# Designing a minibinder against an NADH:quinone oxidoreductase chain G-like protein

The target is an NADH:quinone oxidoreductase I chain G-like protein from Arcobacteraceae, possibly a single domain of it. Its site consists mostly of helices and loops, where acidic side chains lie among small residues.

Target sequence: MKIIENYDYILSIGTFFEDEELKNSLQKACKNGTNFTYMHPIDNFELKKIYTQFIKYEVGSEEGICVLILDTFVKNCDKTTQNFINNLDLGYISAESSAGEEEFEEAYESYKNSNFKLLIIGNDIKNHERVENIIKLLATIKKYTDFEVLFLDEDLQNKFNSFENFELEDIEDLKSFNGTLVYSLFGTDKSFLLASQTFANIAKAKDGENIEIISKNDKLKRVLKIDETLTGTIAILNVENVANEYRYKQVKIEKE

The binder has 63 residues and meets the site with two helices joined by a loop.

Starting sequence: DEEKAEEILERLEEYLKKLIERYEDFMEANPDNDALLELYRKKFEKKLKFLIRYYERELEEEE

Backbone model:
């Protein structure tokens, strides 16, 4: 098992770092001088004091983010991989992901100036519809960079470790999620939907109001609670079991 | 070469049209939500910046 504290550069995708043991190990590494690039659709206030860079990407664009990492971090590769990279529409991919060259070049500089580099892959990708190609992209990144790759999900780690003789797939249209969204996290207090003031304004709801959270297949009742540490259009929904579904859902908010 | 530059610019125009159409569709779907429209306008501007930057890079590489 890879020990996070042994790395002096860490890049993460697809985790909010809600697990306290993992977060504590990360904090120890960063206190000892590890440079940490945090990539996620949701900024985490507790991480602000330890990350050196936050790259915010669009919900659903994880495949595109992996492509941008591939383009930026792989400096030498075989001809087949180079042809794949050369045929990518990086402008489209960057626009859909809302992340771009300047941010990734900054991350590469931190990576280049480090000796032991870790890429952490969070559980957001486990139920992503493009997870198979995401793993292939990560395997290609591992092959042609100095990254070690750590999946927080053990089954995905085992699948990644057994990957051989694959072809990278073309990047299909990146799925887009618009409007107000909820992000599901394990939590014991299920009384609230934790949201930014911006989310509340968009939902036309006030702190403390009883609301219905309406998704394609579900309705939930919660009390809207403003969390001053959150920004943007993604609210946190604490659930007892994190379902075997993609962690983000587009929702409509209605007052009771 | 001039033909290559024209192909790159045609792809840029195609994707710009898609982004504009998506923005217009979003505005039409959310006509009375000023907070959401302002945030999406900022998002659209950011996406446009990224789109243009990478196509500029591609044009430079074809020189």
């Amino acid at each position: 098992m890879k020990i996070i504290e042994n790395y002096d550069y860490i890049l993460s995708i697809g985790t909010f770092f809600e697990d306290e043991e993992l977060k504590n190990s990360l904090q120890k590494a960063c206190k000892n001088g590890t440079n940490f690039t945090y990539m996620h659709p949701i900024d985490n206030f507790e991480l602000k004091k330890i990350y050196t860079q936050f790259i915010k990407y669009e919900v659903g664009s994880e495949e595109g983010i992996c492509v941008l990492i591939l383009d930026t971090f792989v400096k030498n590769c075989d001809k087949t991989t180079q042809n794949f990279i050369n045929n990518l529409d990086l402008g489209y991919i960057s626009a859909e992901s809302s992340a771009g060259e300047e941010e990734f070049e900054e991350a590469y500089e931190s990576y280049k100036n480090s000796n032991f580099k870790l890429l952490i892959i969070g559980n957001d990708i486990k139920n992503h519809e493009r997870v198979e190609n995401i793993i292939k992209l990560l395997a290609t990144i591992k092959k042609y960079t100095d990254f070690e790759v750590l999946f927080l999900d053990e089954d995905l780690q085992n699948k990644f470790n057994s990957f051989e003789n694959f072809e990278l797939e073309d990047i299909e249209d990146l799925k887009s999620f618009n409007g107000t969204l909820v992000y599901s996290l394990f939590g014991t207090d299920k009384s609230f939907l934790l949201a930014s003031q911006t989310f509340a304004n968009i939902a036309k709801a006030k702190d403390g109001e009883n609301i219905e959270i309406i998704s394609k297949n579900d309705k939930l009742k919660r009390v809207l609670k403003i969390d001053e540490t959150l920004t943007g259009t993604i609210a946190i929904l604490n659930v007892e079991n994190v379902a075997n579904e993609y962690r983000y859902k587009q929702v409509k908010i209605e007052k009771e | 070469d001039e033909e290559k530059a024209e192909e790159i610019l045609e792809r840029l125009e195609e994707y710009l049209k898609k982004l504009i159409e998506r923005y217009e569709d979003f505005m039409e779907a959310n006509p009375d939500n000023d907070a959401l429209l302002e945030l999406y306008r900022k998002k659209f501007e950011k996406k446009l910046k990224f789109l243009i930057r990478y196509y500029e890079r591609e044009l430079e590489e074809e020189e």

Every structure and outcome here is computed, and none is measured. Each variant is made from the running best, initially the starting design, and compared with it. Target residues are labelled as such; all others belong to the binder.

## The connecting loop and the acidic patches

Claim: the variant with N33->W and F50->Y binds the target about as well as the starting design. True or false?

Result: False; it is predicted to bind better. On helix 2, Y50 still lies against target A99 and G100, and its added hydroxyl hydrogen-bonds to target E103. In the loop, W33 trades a backbone hydrogen bond to target I202 for packing. Neither mutation is tested alone, and both carry forward.

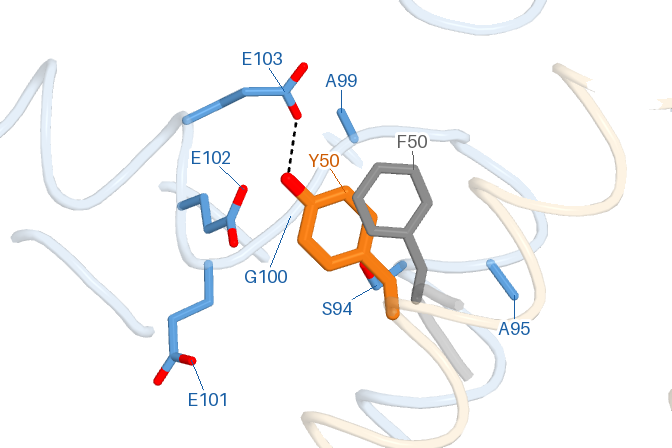
F50->Y beside target A99, G100 and E103, with the old side chain gray, the new one orange and target residues blue. Throughout, dashed lines are the polar contacts of just the one model drawn; the text follows the consensus of the predictions, so the two can differ.

How do R22->K and Y40->N alter recognition of the target?

Result: Predicted recognition worsens, so both are dropped. On helix 1, K22 keeps the salt bridge to target E96 but loses arginine's contacts with target N178. N40 gives up tyrosine's faint contact with target G179 and T233. Thinner coverage here may explain the decline.

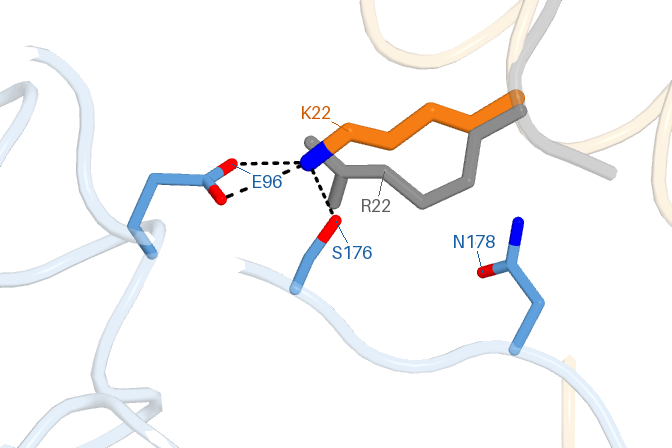
R22->K near target E96, S176 and N178.

Do R11->M and R53->F reduce binding?

Result: Yes, they reduce predicted binding, and the running best stands. The salt bridges from R11 to target D89 and from R53 to target E101 disappear. F53 still rests against that glutamate, but neutral side chains probably suit these acids less well.

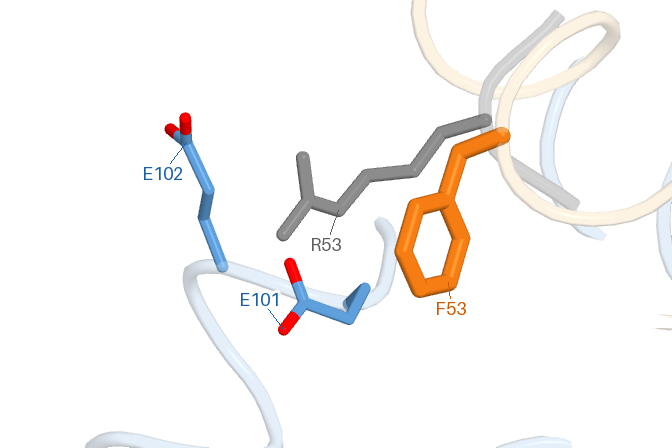
R53->F near target E101 and E102.

## The face of helix 2 and its flanks

True or false: Y23->L, F26->T, L51->Q and Y54->I change binding very little.

Result: False; predicted binding deteriorates sharply, and none is kept. Beforehand, Y23 and F26 touch target N178 and I202 respectively, while L51 and Y54 cover the area around target G91. Y54 also hydrogen-bonds to the backbone of target E101. The variant cannot be placed reliably, so its contacts are unknown.

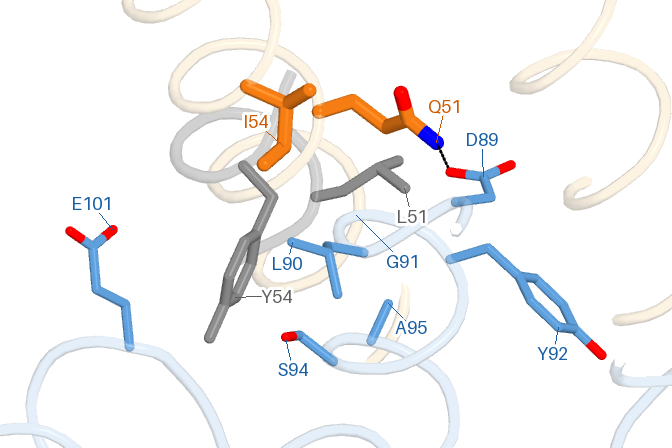
Y54->I and L51->Q near target G91, S94, A95 and E101.

Do Y40->L, K49->A, L51->Y and Y54->I weaken the interaction?

Result: Yes, the modelled interaction is far weaker, and all are discarded. Again, no dependable binding arrangement emerges. Alanine cannot retain the salt bridge from K49 to target E102. This variant and the previous one share Y54->I and replace L51, which suggests that this pair matters without separating their roles.

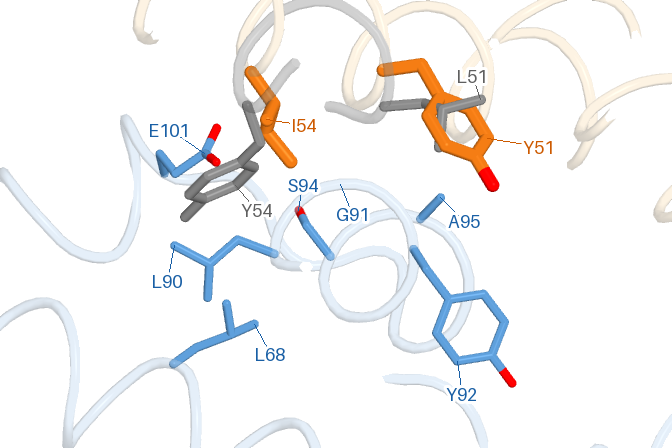
Y54->I and L51->Y near target L90, G91, A95 and E101.

What's the verdict on W33->N and L39->A?

Result: Favourable: predicted binding improves, and both carry forward. The restored N33 regains its hydrogen bond to the backbone of target I202, while position 39 only grazes the target before and after. The binder shifts, D32 recovers a backbone hydrogen bond with target K204, and Y15 moves from target E96 to target D89. The loop end may now sit better.

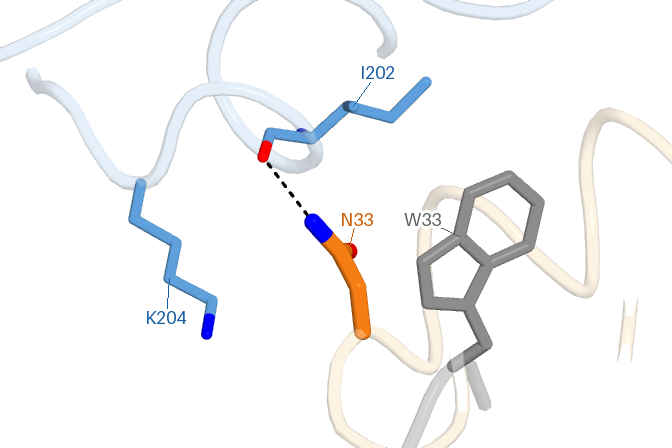
W33->N near target I202 and K204, with the old binder laid onto the new pose.

Claim: the variant with L36->V and Y50->S and the running best bind about equally. True or false?

Result: False; the variant is predicted to bind far worse and is dropped. S50 hydrogen-bonds to target S94 but loses tyrosine's contacts with target S98, A99, G100 and E103. The shorter V36 keeps target I202 but loses target G179. The binder also shifts, breaking the loop's hydrogen bonds to the target.

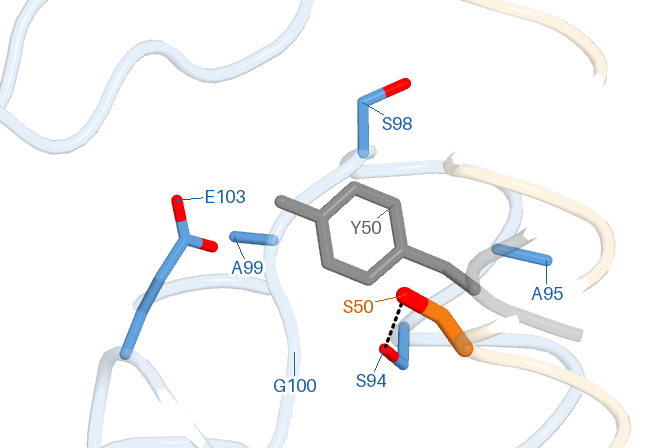
Y50->S near target S94, S98, G100 and E103.

How do N33->A and Y50->N alter recognition?

Result: Modelled recognition worsens, so neither is kept. A33 cannot make the side-chain hydrogen bond to the backbone of target I202. N50 touches target S94 and G100 but misses target E103, suggesting that polarity is no substitute for tyrosine's reach.

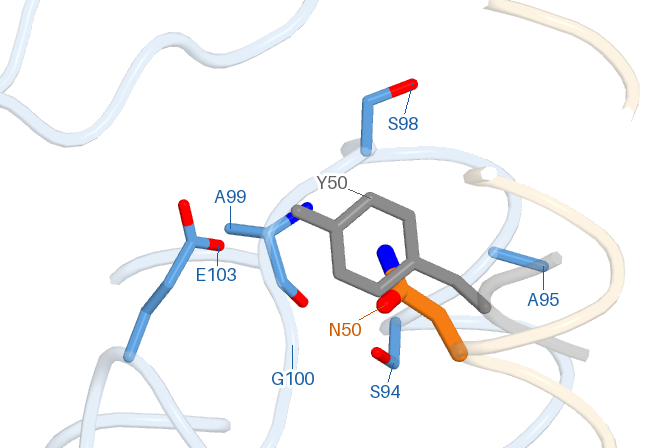
Y50->N near target S94, G100 and E103.

Do Y15->M, A39->Q, Y40->F and Y54->A reduce binding?

Result: Yes, predicted binding falls, and the running best stands. M15 keeps target Y92 but loses the hydrogen bond to target D89. A54 only skims target L90 and G91, which tyrosine covers. These losses apparently outweigh Q39's added packing against target T198, I202 and T233, while F40 preserves contact with target N178.

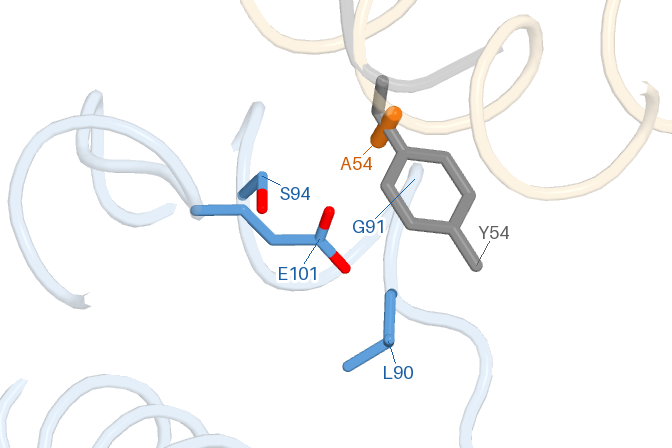
Y54->A near target L90, G91, S94 and E101.

## The charged rim and the neighbouring helix faces

True or false: L36->V and R57->Y change binding very little.

Result: False; computed binding deteriorates greatly, and both are dropped. Y57 touches target E101 but loses arginine's salt bridges to target E101, E102 and E105. V36 again loses target G179. Either mutation could be responsible.

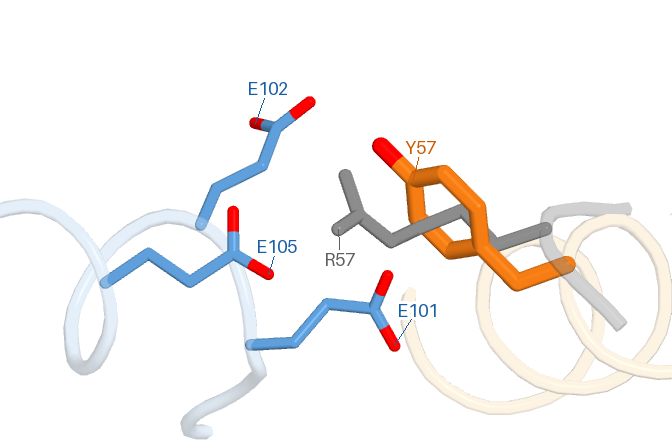
R57->Y near target E101, E102 and E105.

Do Y15->F and R57->G weaken the interaction?

Result: No, the predicted interaction is essentially unaffected, and the running best stays. F15 retains packing against target D89 and Y92 without the hydrogen bond, and G57 loses all of arginine's salt bridges. Those bridges therefore look dispensable, so the preceding decline more likely reflects V36 or the introduced tyrosine.

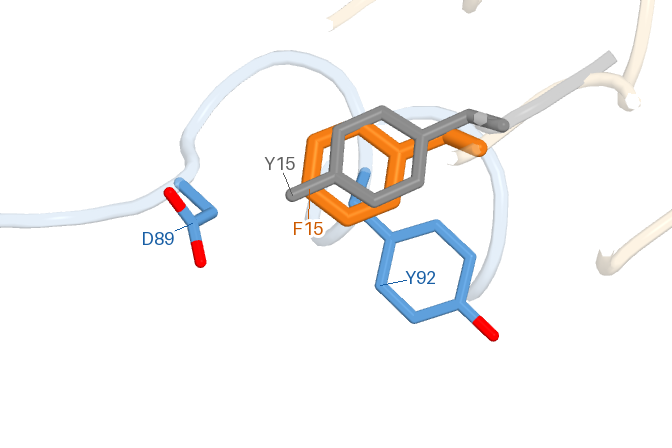
Y15->F near target D89 and Y92.

What's the verdict on L36->F and K47->R?

Result: Unfavourable, with much weaker predicted binding; neither is kept. F36 touches target G179 and I202, as leucine does. R47 keeps the salt bridge to target E96, loses packing on target E58 and hydrogen-bonds to target S176. These contacts do not explain so large a decline.

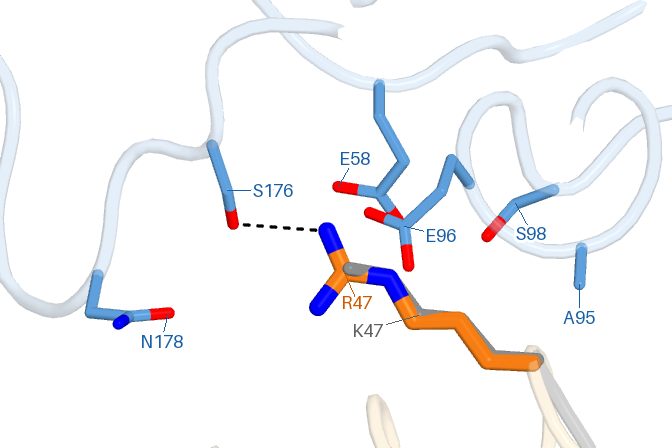
K47->R near target E58, A95, E96 and S176.

Claim: the variant with Y15->N and L51->I and the running best bind about equally. True or false?

Result: True, their predicted binding is similar, and the running best stays. N15 keeps the hydrogen bond to target D89 but loses the ring's packing. I51 retains target A95 but not target G91. A new hydrogen bond from Y55 to target D89 may compensate.

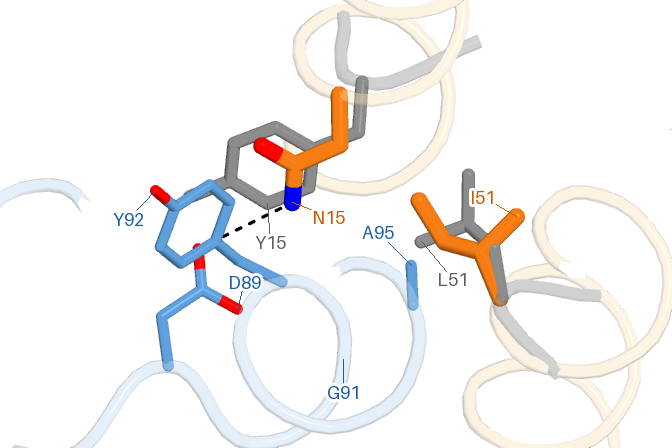
Y15->N and L51->I near target D89, G91, Y92 and A95.

How do R22->K, D34->G, E58->R and E62->A alter recognition?

Result: Predicted recognition improves, and all four carry forward. The binder's E58 sits close to the like-charged target E101, whereas R58 forms a salt bridge with it. K22 keeps the bridge to target E96 and adds a hydrogen bond to target Y92. Positions 34 and 62 make no lasting contact either way. Removing negative charge plausibly suits this acidic site, though no mutation is isolated.

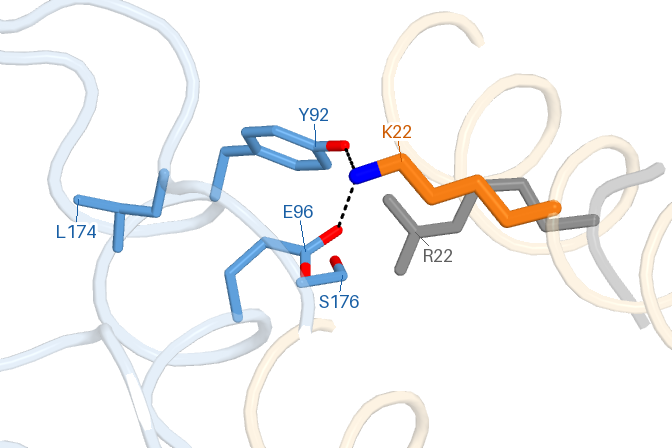
R22->K near target Y92, E96 and S176.

Do R11->K and K18->R reduce binding?

Result: No, predicted binding holds, though neither is adopted. K11 loses the salt bridge to target D89, while R18 rests against target Y92 as lysine does. The bridge from R11 appears nonessential here.

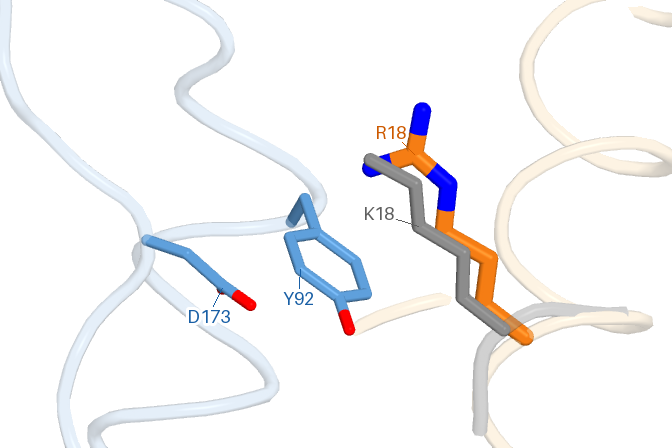
K18->R near target Y92 and D173.

True or false: D32->E and L51->M change binding very little.

Result: False; modelled binding deteriorates, and both are dropped. Position 32 only brushes target K204 either way. M51 keeps target A95 but exchanges target G91 for target Y92. Since I51 also loses that glycine contact without an overall penalty, its loss alone is an unlikely explanation.

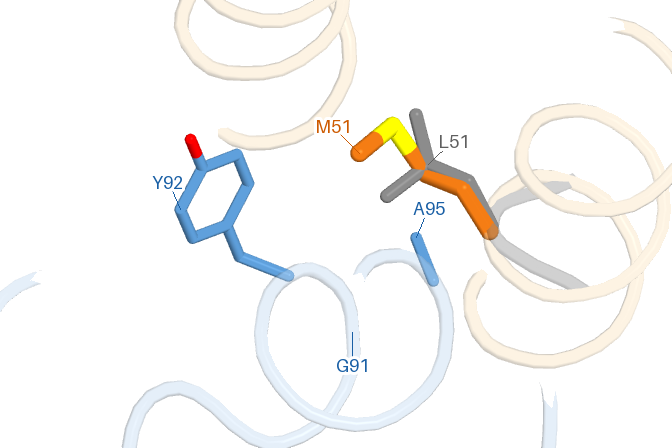
L51->M near target G91, Y92 and A95.

## The whole interface

The best design carries R22->K, D34->G, L39->A, F50->Y, E58->R and E62->A, and is predicted to bind far better than the start, with a confidently modelled interface.

Final sequence: DEEKAEEILERLEEYLKKLIEKYEDFMEANPDNGALLEAYRKKFEKKLKYLIRYYERRLEEAE

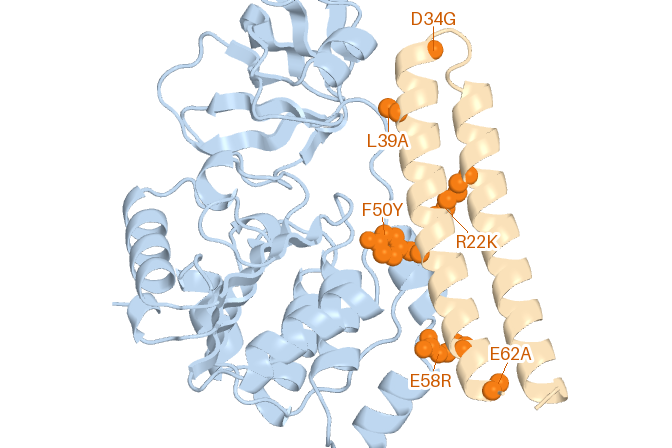
The final complex, with the target pale blue, the binder pale orange and side chains that differ from the start as orange spheres.

The predictions favour tyrosines at binder positions 50 and 54, whose rings cover target G100 and G91 respectively, with Y50 also reaching target E103. They favour a branched aliphatic residue at 51, leucine at 36 against target G179 and I202, and asparagine at 33 alongside a small residue at 39. Around this core, they favour positive side chains at 22, 43, 47, 53 and 58, facing target glutamates. Positions 11, 15 and 57 tolerate some substitutions.

Because mutations come in groups, these preferences are inferences. The predictions argue most consistently against replacing L36 or removing the ring at 50 or 54, and they suggest keeping acidic side chains away from target E101.